Researcher: The target is a DUF2513 domain-containing protein from Sphingomonadales, with this sequence: MKRDMDLVRAILLKIEGHPTPTVEGYLEVDGYEQGPIHHHIDLLKQAGFVDAFCAMDANTEYGFLFQDVSLTWQGHEFLGTVRDPEIWQKTKAGAAKVGAWSVSIVAELAKGFVLQKMTTLGLPVGA

The starting nanobody, numbered sequentially along its chain, is: QVQLQESGGGLVQPGGSLRLSCAASGTTIRLKVFGWYRQAPGKERELVASIFRSGSTEYAESVEGRFTISRDNVKNTLYLQMNSLKPEDTAMYYCRDLFSGSWGQGTQVTVSS

Predicted starting complex, target first:
Amino acid sequence: MKRDMDLVRAILLKIEGHPTPTVEGYLEVDGYEQGPIHHHIDLLKQAGFVDAFCAMDANTEYGFLFQDVSLTWQGHEFLGTVRDPEIWQKTKAGAAKVGAWSVSIVAELAKGFVLQKMTTLGLPVGA
Amino acid sequence: QVQLQESGGGLVQPGGSLRLSCAASGTTIRLKVFGWYRQAPGKERELVASIFRSGSTEYAESVEGRFTISRDNVKNTLYLQMNSLKPEDTAMYYCRDLFSGSWGQGTQVTVSS
Repeated sequence: MKRDMDLVRAILLKIEGHPTPTVEGYLEVDGYEQGPIHHHIDLLKQAGFVDAFCAMDANTEYGFLFQDVSLTWQGHEFLGTVRDPEIWQKTKAGAAKVGAWSVSIVAELAKGFVLQKMTTLGLPVGA
Repeated sequence: QVQLQESGGGLVQPGGSLRLSCAASGTTIRLKVFGWYRQAPGKERELVASIFRSGSTEYAESVEGRFTISRDNVKNTLYLQMNSLKPEDTAMYYCRDLFSGSWGQGTQVTVSS
């Protein structure tokens, strides 16, 4: 199943915008099928950015589904860096140059561009 | 100028082990996100292992449990310990700062019965 950086960001935004910290049941993201959504929830969970209950389903093509997703502390921090559209575009371009990406690699790129932006604006870094 | 010198490749039988080294100058490995790529004949380069500034590591699914990336911050050297080698691990192996663009000459690993 093809990895989609924009779906990673869309999942985080959807969870954050939910009225409660935990999204009861299955997460829905406009414009995406459940298969890709669950695959990307798995990637985010592996990176430590979301918590979710994993239910095995031998009758589906992907073999498992995620329910009751919520953001971890690290997930909130990551979303904070990639919410800025300028940072997000630079992060996507940087990930393309790496040639393969993981959520952890994307997070490191985004942090780097935030620090670069702060330095360019004359803001304190590491203070 | 950044210079990366890969070494430690060779011919090995299936199930064998090799340890690759990458000596760096002009860059500091612990301050960057470094990794190992490989390129098999007729294929594109693929990232197989990464080590982050924190020291945490990630692996491609095809090598997880068999390969271990590490670094020696005093020697400014990156390592790849490759165990339980398979014929499909045959490739040219390169170290690289994941976010900068330079490639070295690499070191050849050949796994053959």

How does it sit?

Modeller: Every structure and outcome here is computed, and nothing is measured. The nanobody lies against a largely helical patch. Its V33, F52, L98 and F99 form a nonpolar surface over the target's V98, S104, I105, E108 and L109. Around that, binder R53 forms a salt bridge with target E108, binder E58 hydrogen-bonds to target S102 and S104, and framework Y37 hydrogen-bonds to the backbone of target V98.

Researcher: The first trial is R53I/L98I. Binder R53 pairs with target E108, and binder L98 rests on target V98 and I105. What happens?

Modeller: Predicted affinity falls sharply, and no reliable pose emerges. Isoleucine cannot form the salt bridge at 53, and it branches closer to the backbone than leucine at 98. Either could be responsible.

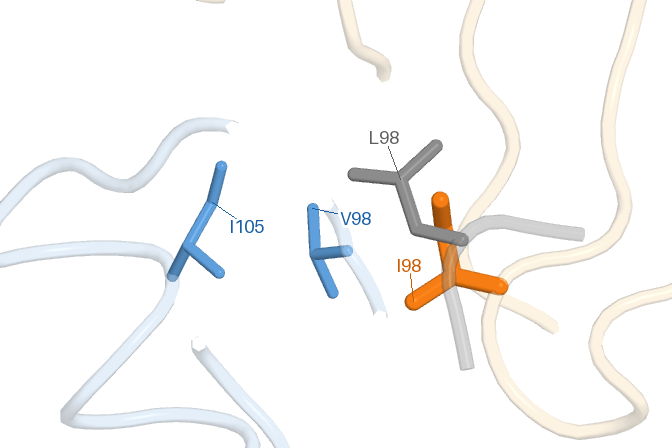
L98I on the earlier pose, beside target V98 and I105, with the old side chain gray, the new one orange and target residues blue. The close-ups each come from a single predicted structure, whose polar contacts are dashed; the discussion ignores those that don't recur across predictions.

Researcher: What about G101Q? That CDR3 glycine has no steady contact with the target.

Modeller: It is expected to enhance affinity and becomes the running best. Q101 makes no steady contact either, but other residues rearrange. Binder L98 moves from target V98 to E108 and L109, binder F99 leaves E108, and binder Y37 trades its hydrogen bond for packing against V98. Replacing a flexible glycine may restrain the loop.

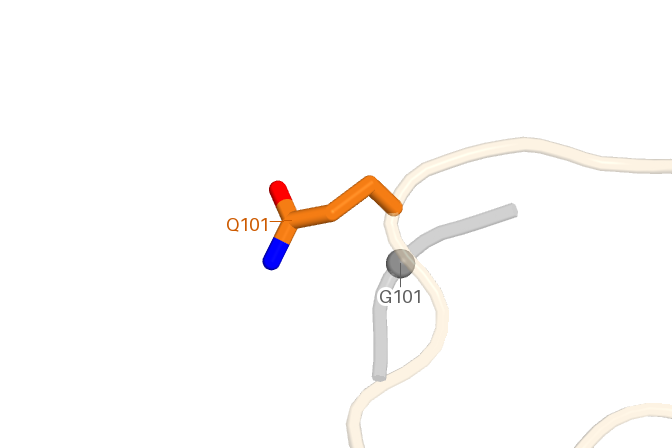
G101Q on the new pose, with no target residue close enough to draw.

Researcher: Next is V33P/F34M in CDR1. V33 touches target E108, while F34 has no lasting contact.

Modeller: This is expected to be a far weaker binder, with no dependable placement. Proline constrains the backbone, and methionine could disturb the nanobody's internal packing, but the trial cannot separate these effects.

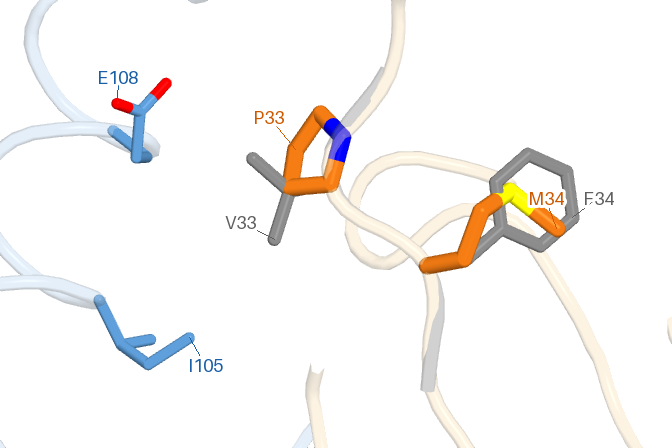
V33P/F34M on the earlier pose, near target I105 and E108.

Researcher: And K32N, at another CDR1 position without a steady target contact?

Modeller: It scores below the running best. N32 also stays clear of the target. Binder Y37 reverts from packing to hydrogen bonding and F99 regains target E108, while binder L98 loses E108 and L109. The effect is presumably indirect.

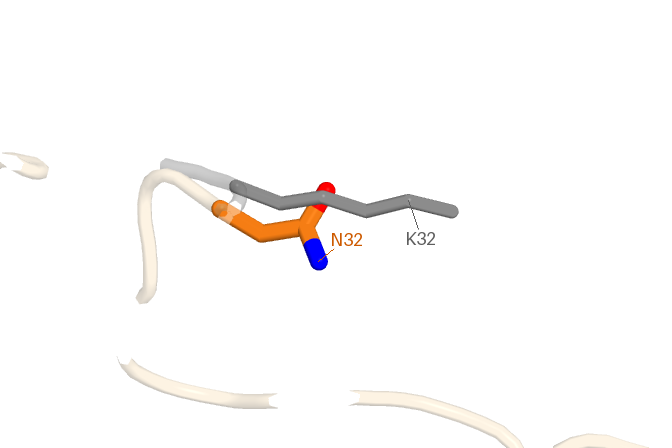
K32N, with no target residue near enough to show.

Researcher: In CDR2, S50 only grazes target I105, while F52 lies across target S104, I105 and E108. How does S50N/F52Y fare?

Modeller: The pair is predicted to be very harmful, and its binding position is unresolved. Both substitutions add polar bulk near the hydrophobic I105, where there may be little room for it.

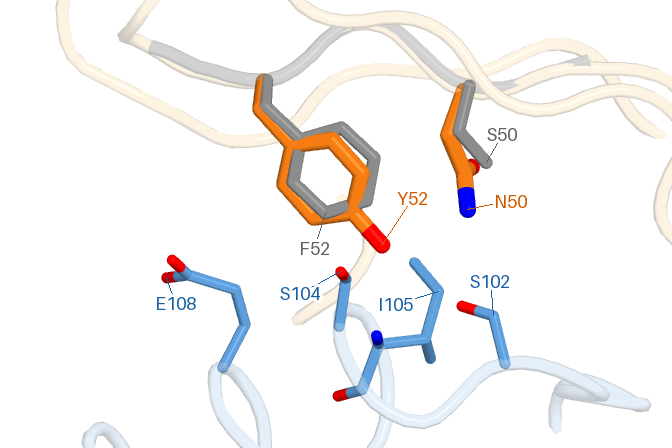
S50N/F52Y on the earlier pose, by target S102, S104, I105 and E108.

Researcher: Then F52W/F99S. F52 has those same contacts, and binder F99 now sits against target L109, G112 and F113.

Modeller: Predicted affinity drops steeply, without a credible pose. Tryptophan may be too large at 52, and serine gives up a ring that covers a nonpolar patch. Their shares of the loss are unknown.

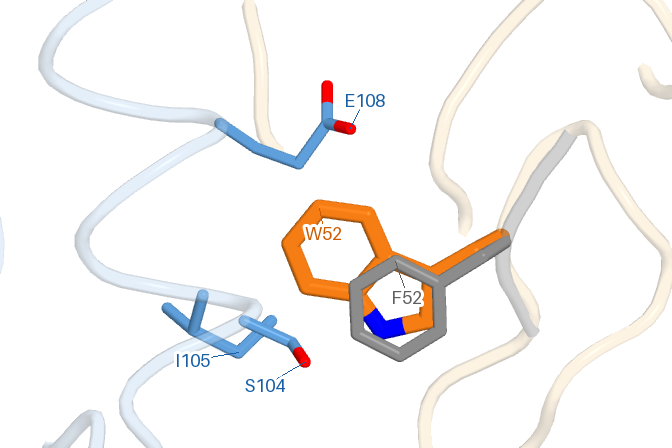
F52W on the earlier pose, against target S104, I105 and E108.

Researcher: What does K32N/S100T do? Neither binder residue touches the target consistently.

Modeller: Predicted affinity rises, making this the running best. Both positions remain out of contact, but binder Y37, R53 and R96 gain hydrogen bonds to the target backbone at V98, E108 and K97, respectively. Binder L98 loses target E108 and L109. Since K32N alone scores lower, S100T appears to make the difference, possibly by shaping CDR3, though it may need N32 to do so.

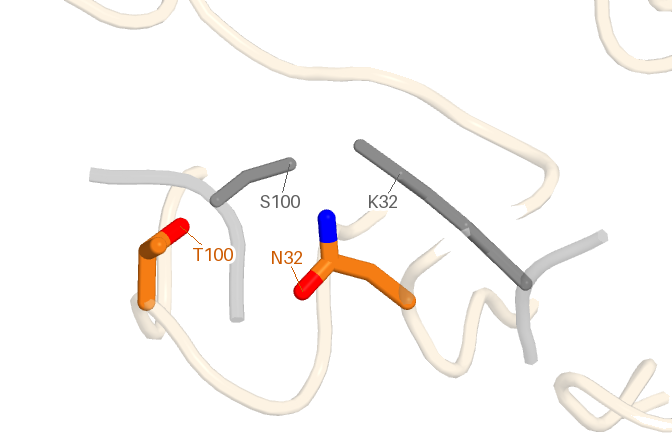
K32N/S100T, with no target residue within drawing range.

Researcher: Consider E58M/F99Y. Binder E58 hydrogen-bonds to target S102 and S104, and F99 covers target L109, G112 and F113.

Modeller: It is expected to reduce affinity greatly, and no convincing complex forms. Methionine is a poor substitute for a carboxylate accepting bonds from serines, and tyrosine brings a hydroxyl to a nonpolar patch. Either might be costly.

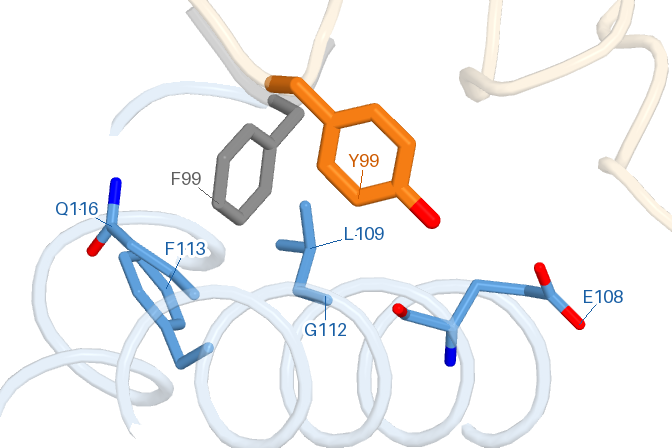
F99Y on the earlier pose, near target E108, L109, G112, F113 and Q116.

Researcher: What if F99I alone replaces the ring on that same patch?

Modeller: That is expected to be a weaker binder. I99 keeps target L109 and G112 but misses F113. Binder R53 also loses both links to target E108, and binder E58 loses target S104. Hydrophobicity alone seems insufficient here. Glycine leaves an open spot on a helix, and a flat ring can probably lie over it while reaching F113.

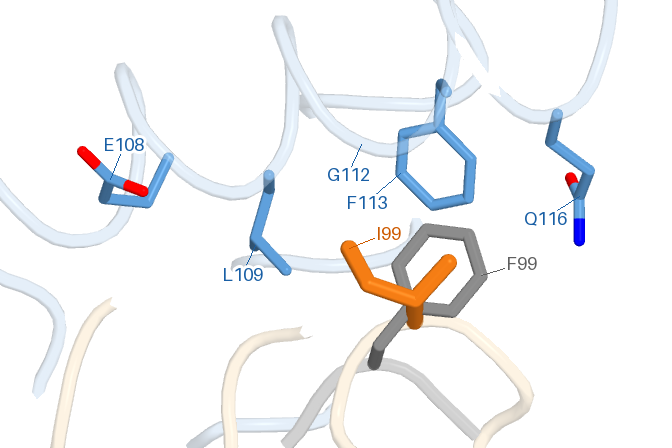
F99I, beside target E108, L109, G112, F113 and Q116.

Researcher: F52Y/F99M changes both the ring on target S104, I105 and E108 and the ring on L109, G112 and F113. What is predicted?

Modeller: It scores far below the running best, with no trustworthy pose. Methionine is nonpolar but lacks a flat face, and the added hydroxyl at 52 may also fit poorly.

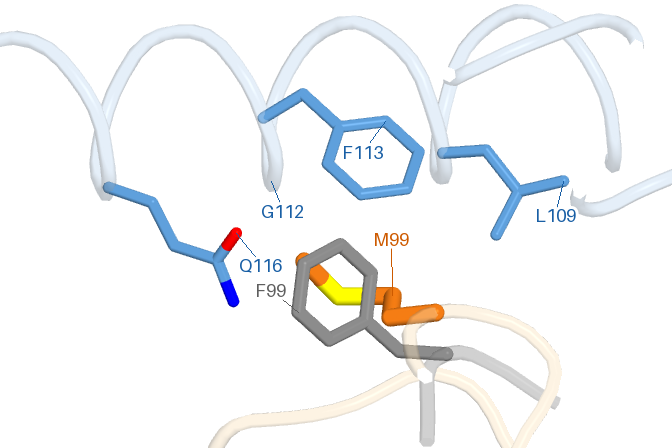
F99M, near target L109, G112, F113 and Q116.

Researcher: Now V33P/R53E. Binder V33 leans on target E108, and R53 binds both its side chain and its backbone.

Modeller: The pair is predicted to be helpful and becomes the running best. P33 still rests on E108. E53 forms a salt bridge with target K111 and uses its own backbone to hydrogen-bond to E108. The new pairing may offset having two negative charges close together, though neither substitution can be credited alone. Proline is tolerated here, so the earlier V33P/F34M loss may reflect M34 or the different background.

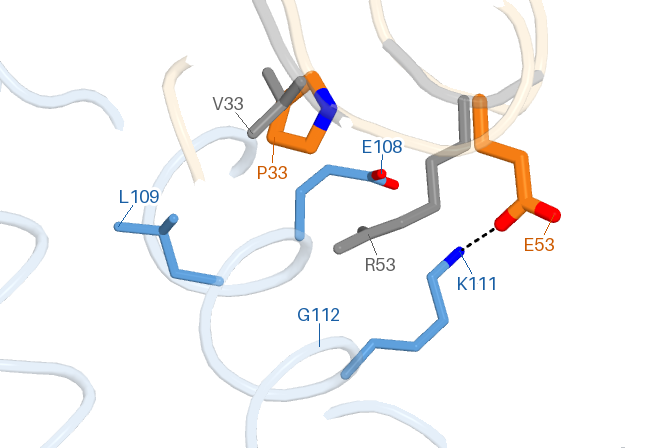
V33P/R53E, with target E108, L109, K111 and G112.

Researcher: How about F52Y/F99Y, adding a hydroxyl to each of the rings that cover target I105 and L109?

Modeller: A large fall in affinity is predicted, and the placement becomes uncertain. Both remain aromatic, so at least one site may lack the space or hydrogen-bond partner that a hydroxyl needs.

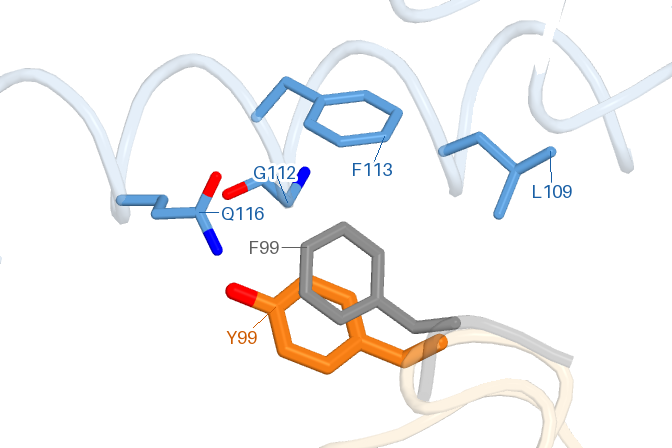
F99Y on the earlier pose, facing target L109, G112, F113 and Q116.

Researcher: And F52T/F99E, at those same two packing positions?

Modeller: This is expected to be a much weaker binder, again lacking a reliable pose. Threonine offers less surface to target I105, and glutamate would put a charge against target L109 and F113. Both plausibly cost hydrophobic packing.

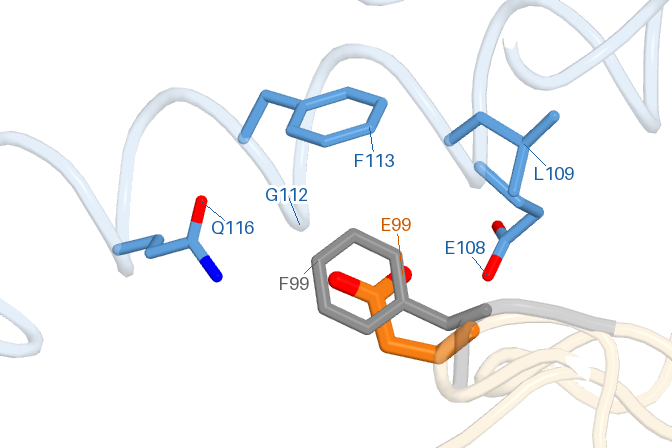
F99E on the earlier pose, by target E108, L109, G112, F113 and Q116.

Researcher: Binder R96 hydrogen-bonds to the backbone of target K97. What comes of R96Y?

Modeller: It is predicted to be strongly harmful. Y96 packs against K97 instead, and the nanobody shifts. Binder Y37 switches its backbone bond from target V98 to K97, P33 slides from target E108 to L109, and F52 loses target S104. Framework L47 picks up target V98, apparently too little to compensate. Arginine's long, hydrogen-bonding side chain probably helps keep the interface aligned.

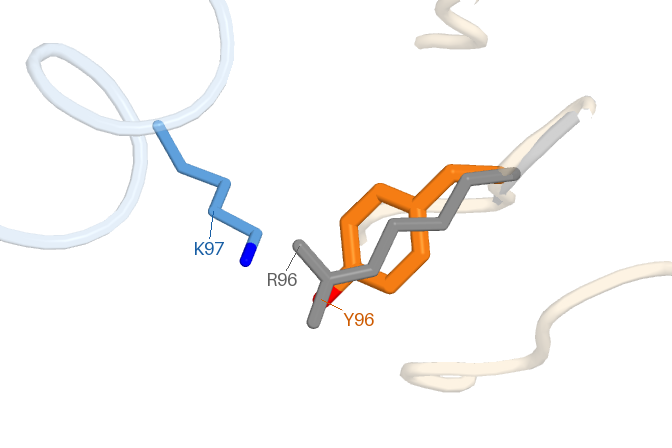
R96Y on the new pose, next to target K97.

Researcher: What about F52Q/R96G? F52 spans target S104, I105 and E108, and R96 holds that bond to K97.

Modeller: Predicted affinity falls a long way, and no pose is well supported. Glycine has no side chain to reach K97, while glutamine replaces a nonpolar face with a flexible amide. Both losses could contribute.

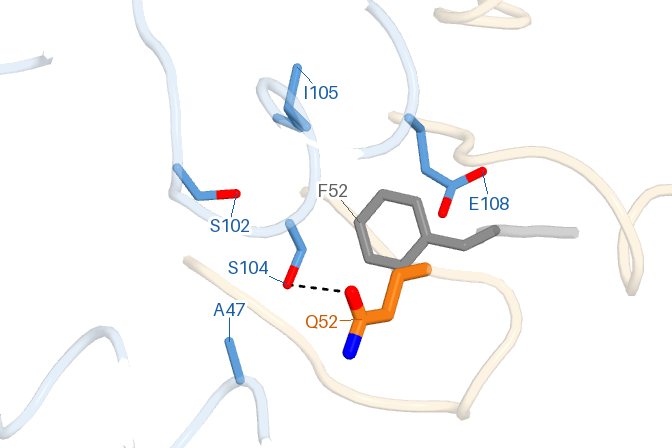
F52Q, near target A47, S102, S104, I105 and E108.

Researcher: Take P33L/F99I. Binder P33 touches target E108, and F99 lies on target L109, G112 and F113.

Modeller: The combination is expected to reduce affinity severely. L33 reaches both E108 and L109, I99 exchanges F113 for target Q116, and binder Q101 gains a hydrogen bond to target K97. However, binder E58 again loses target S104. F99I alone costs less in an earlier background, so leucine may add a penalty despite its wider reach.

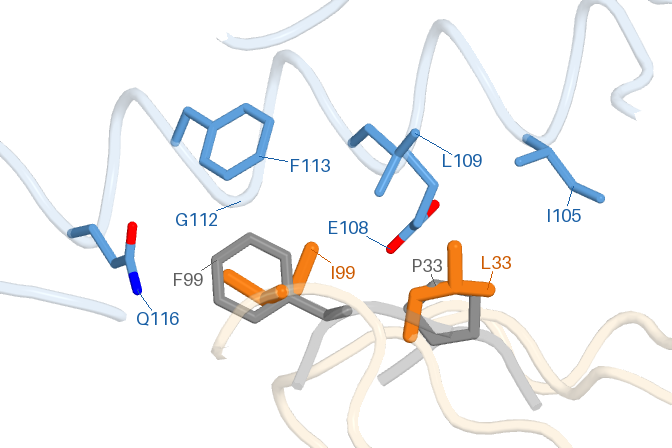
P33L/F99I, with target I105, E108, L109, G112, F113 and Q116.

Researcher: Which design comes out best overall?

Modeller: The one carrying K32N/V33P/R53E/S100T/G101Q. It is expected to be a far stronger binder than the start, with moderate confidence in the modelled interface. Its sequence is: QVQLQESGGGLVQPGGSLRLSCAASGTTIRLNPFGWYRQAPGKERELVASIFESGSTEYAESVEGRFTISRDNVKNTLYLQMNSLKPEDTAMYYCRDLFTQSWGQGTQVTVSS

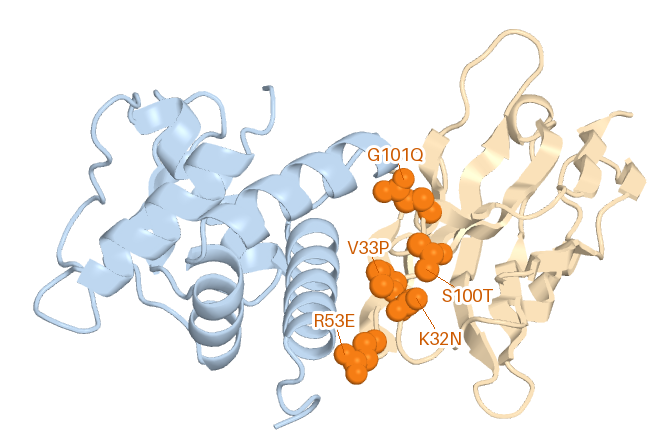
The final complex, target pale blue and binder pale orange, with side chains that differ from the start as orange spheres.

Researcher: So what does this target want from a binder?

Modeller: The predictions favor two phenylalanines, F52 over target S104, I105 and E108, and F99 over target L109, G112 and F113. The case for F99 is more direct, because F52 is only ever changed alongside another residue. Compact P33 against target E108 and nonpolar L98 against target V98 complete the packing.

Around that core, they favor binder R96 and Y37 bonding to the target backbone at K97 and V98, binder E58 bonding to the two serines, and binder E53, together with P33, bringing a negative charge to target K111. Small polar residues need not touch the target to matter, as T100 and Q101 in CDR3 suggest.

They argue against replacing either phenylalanine, putting tyrosine at 96, or accepting new contacts at the expense of the hydrogen bonds that appear to position the nanobody.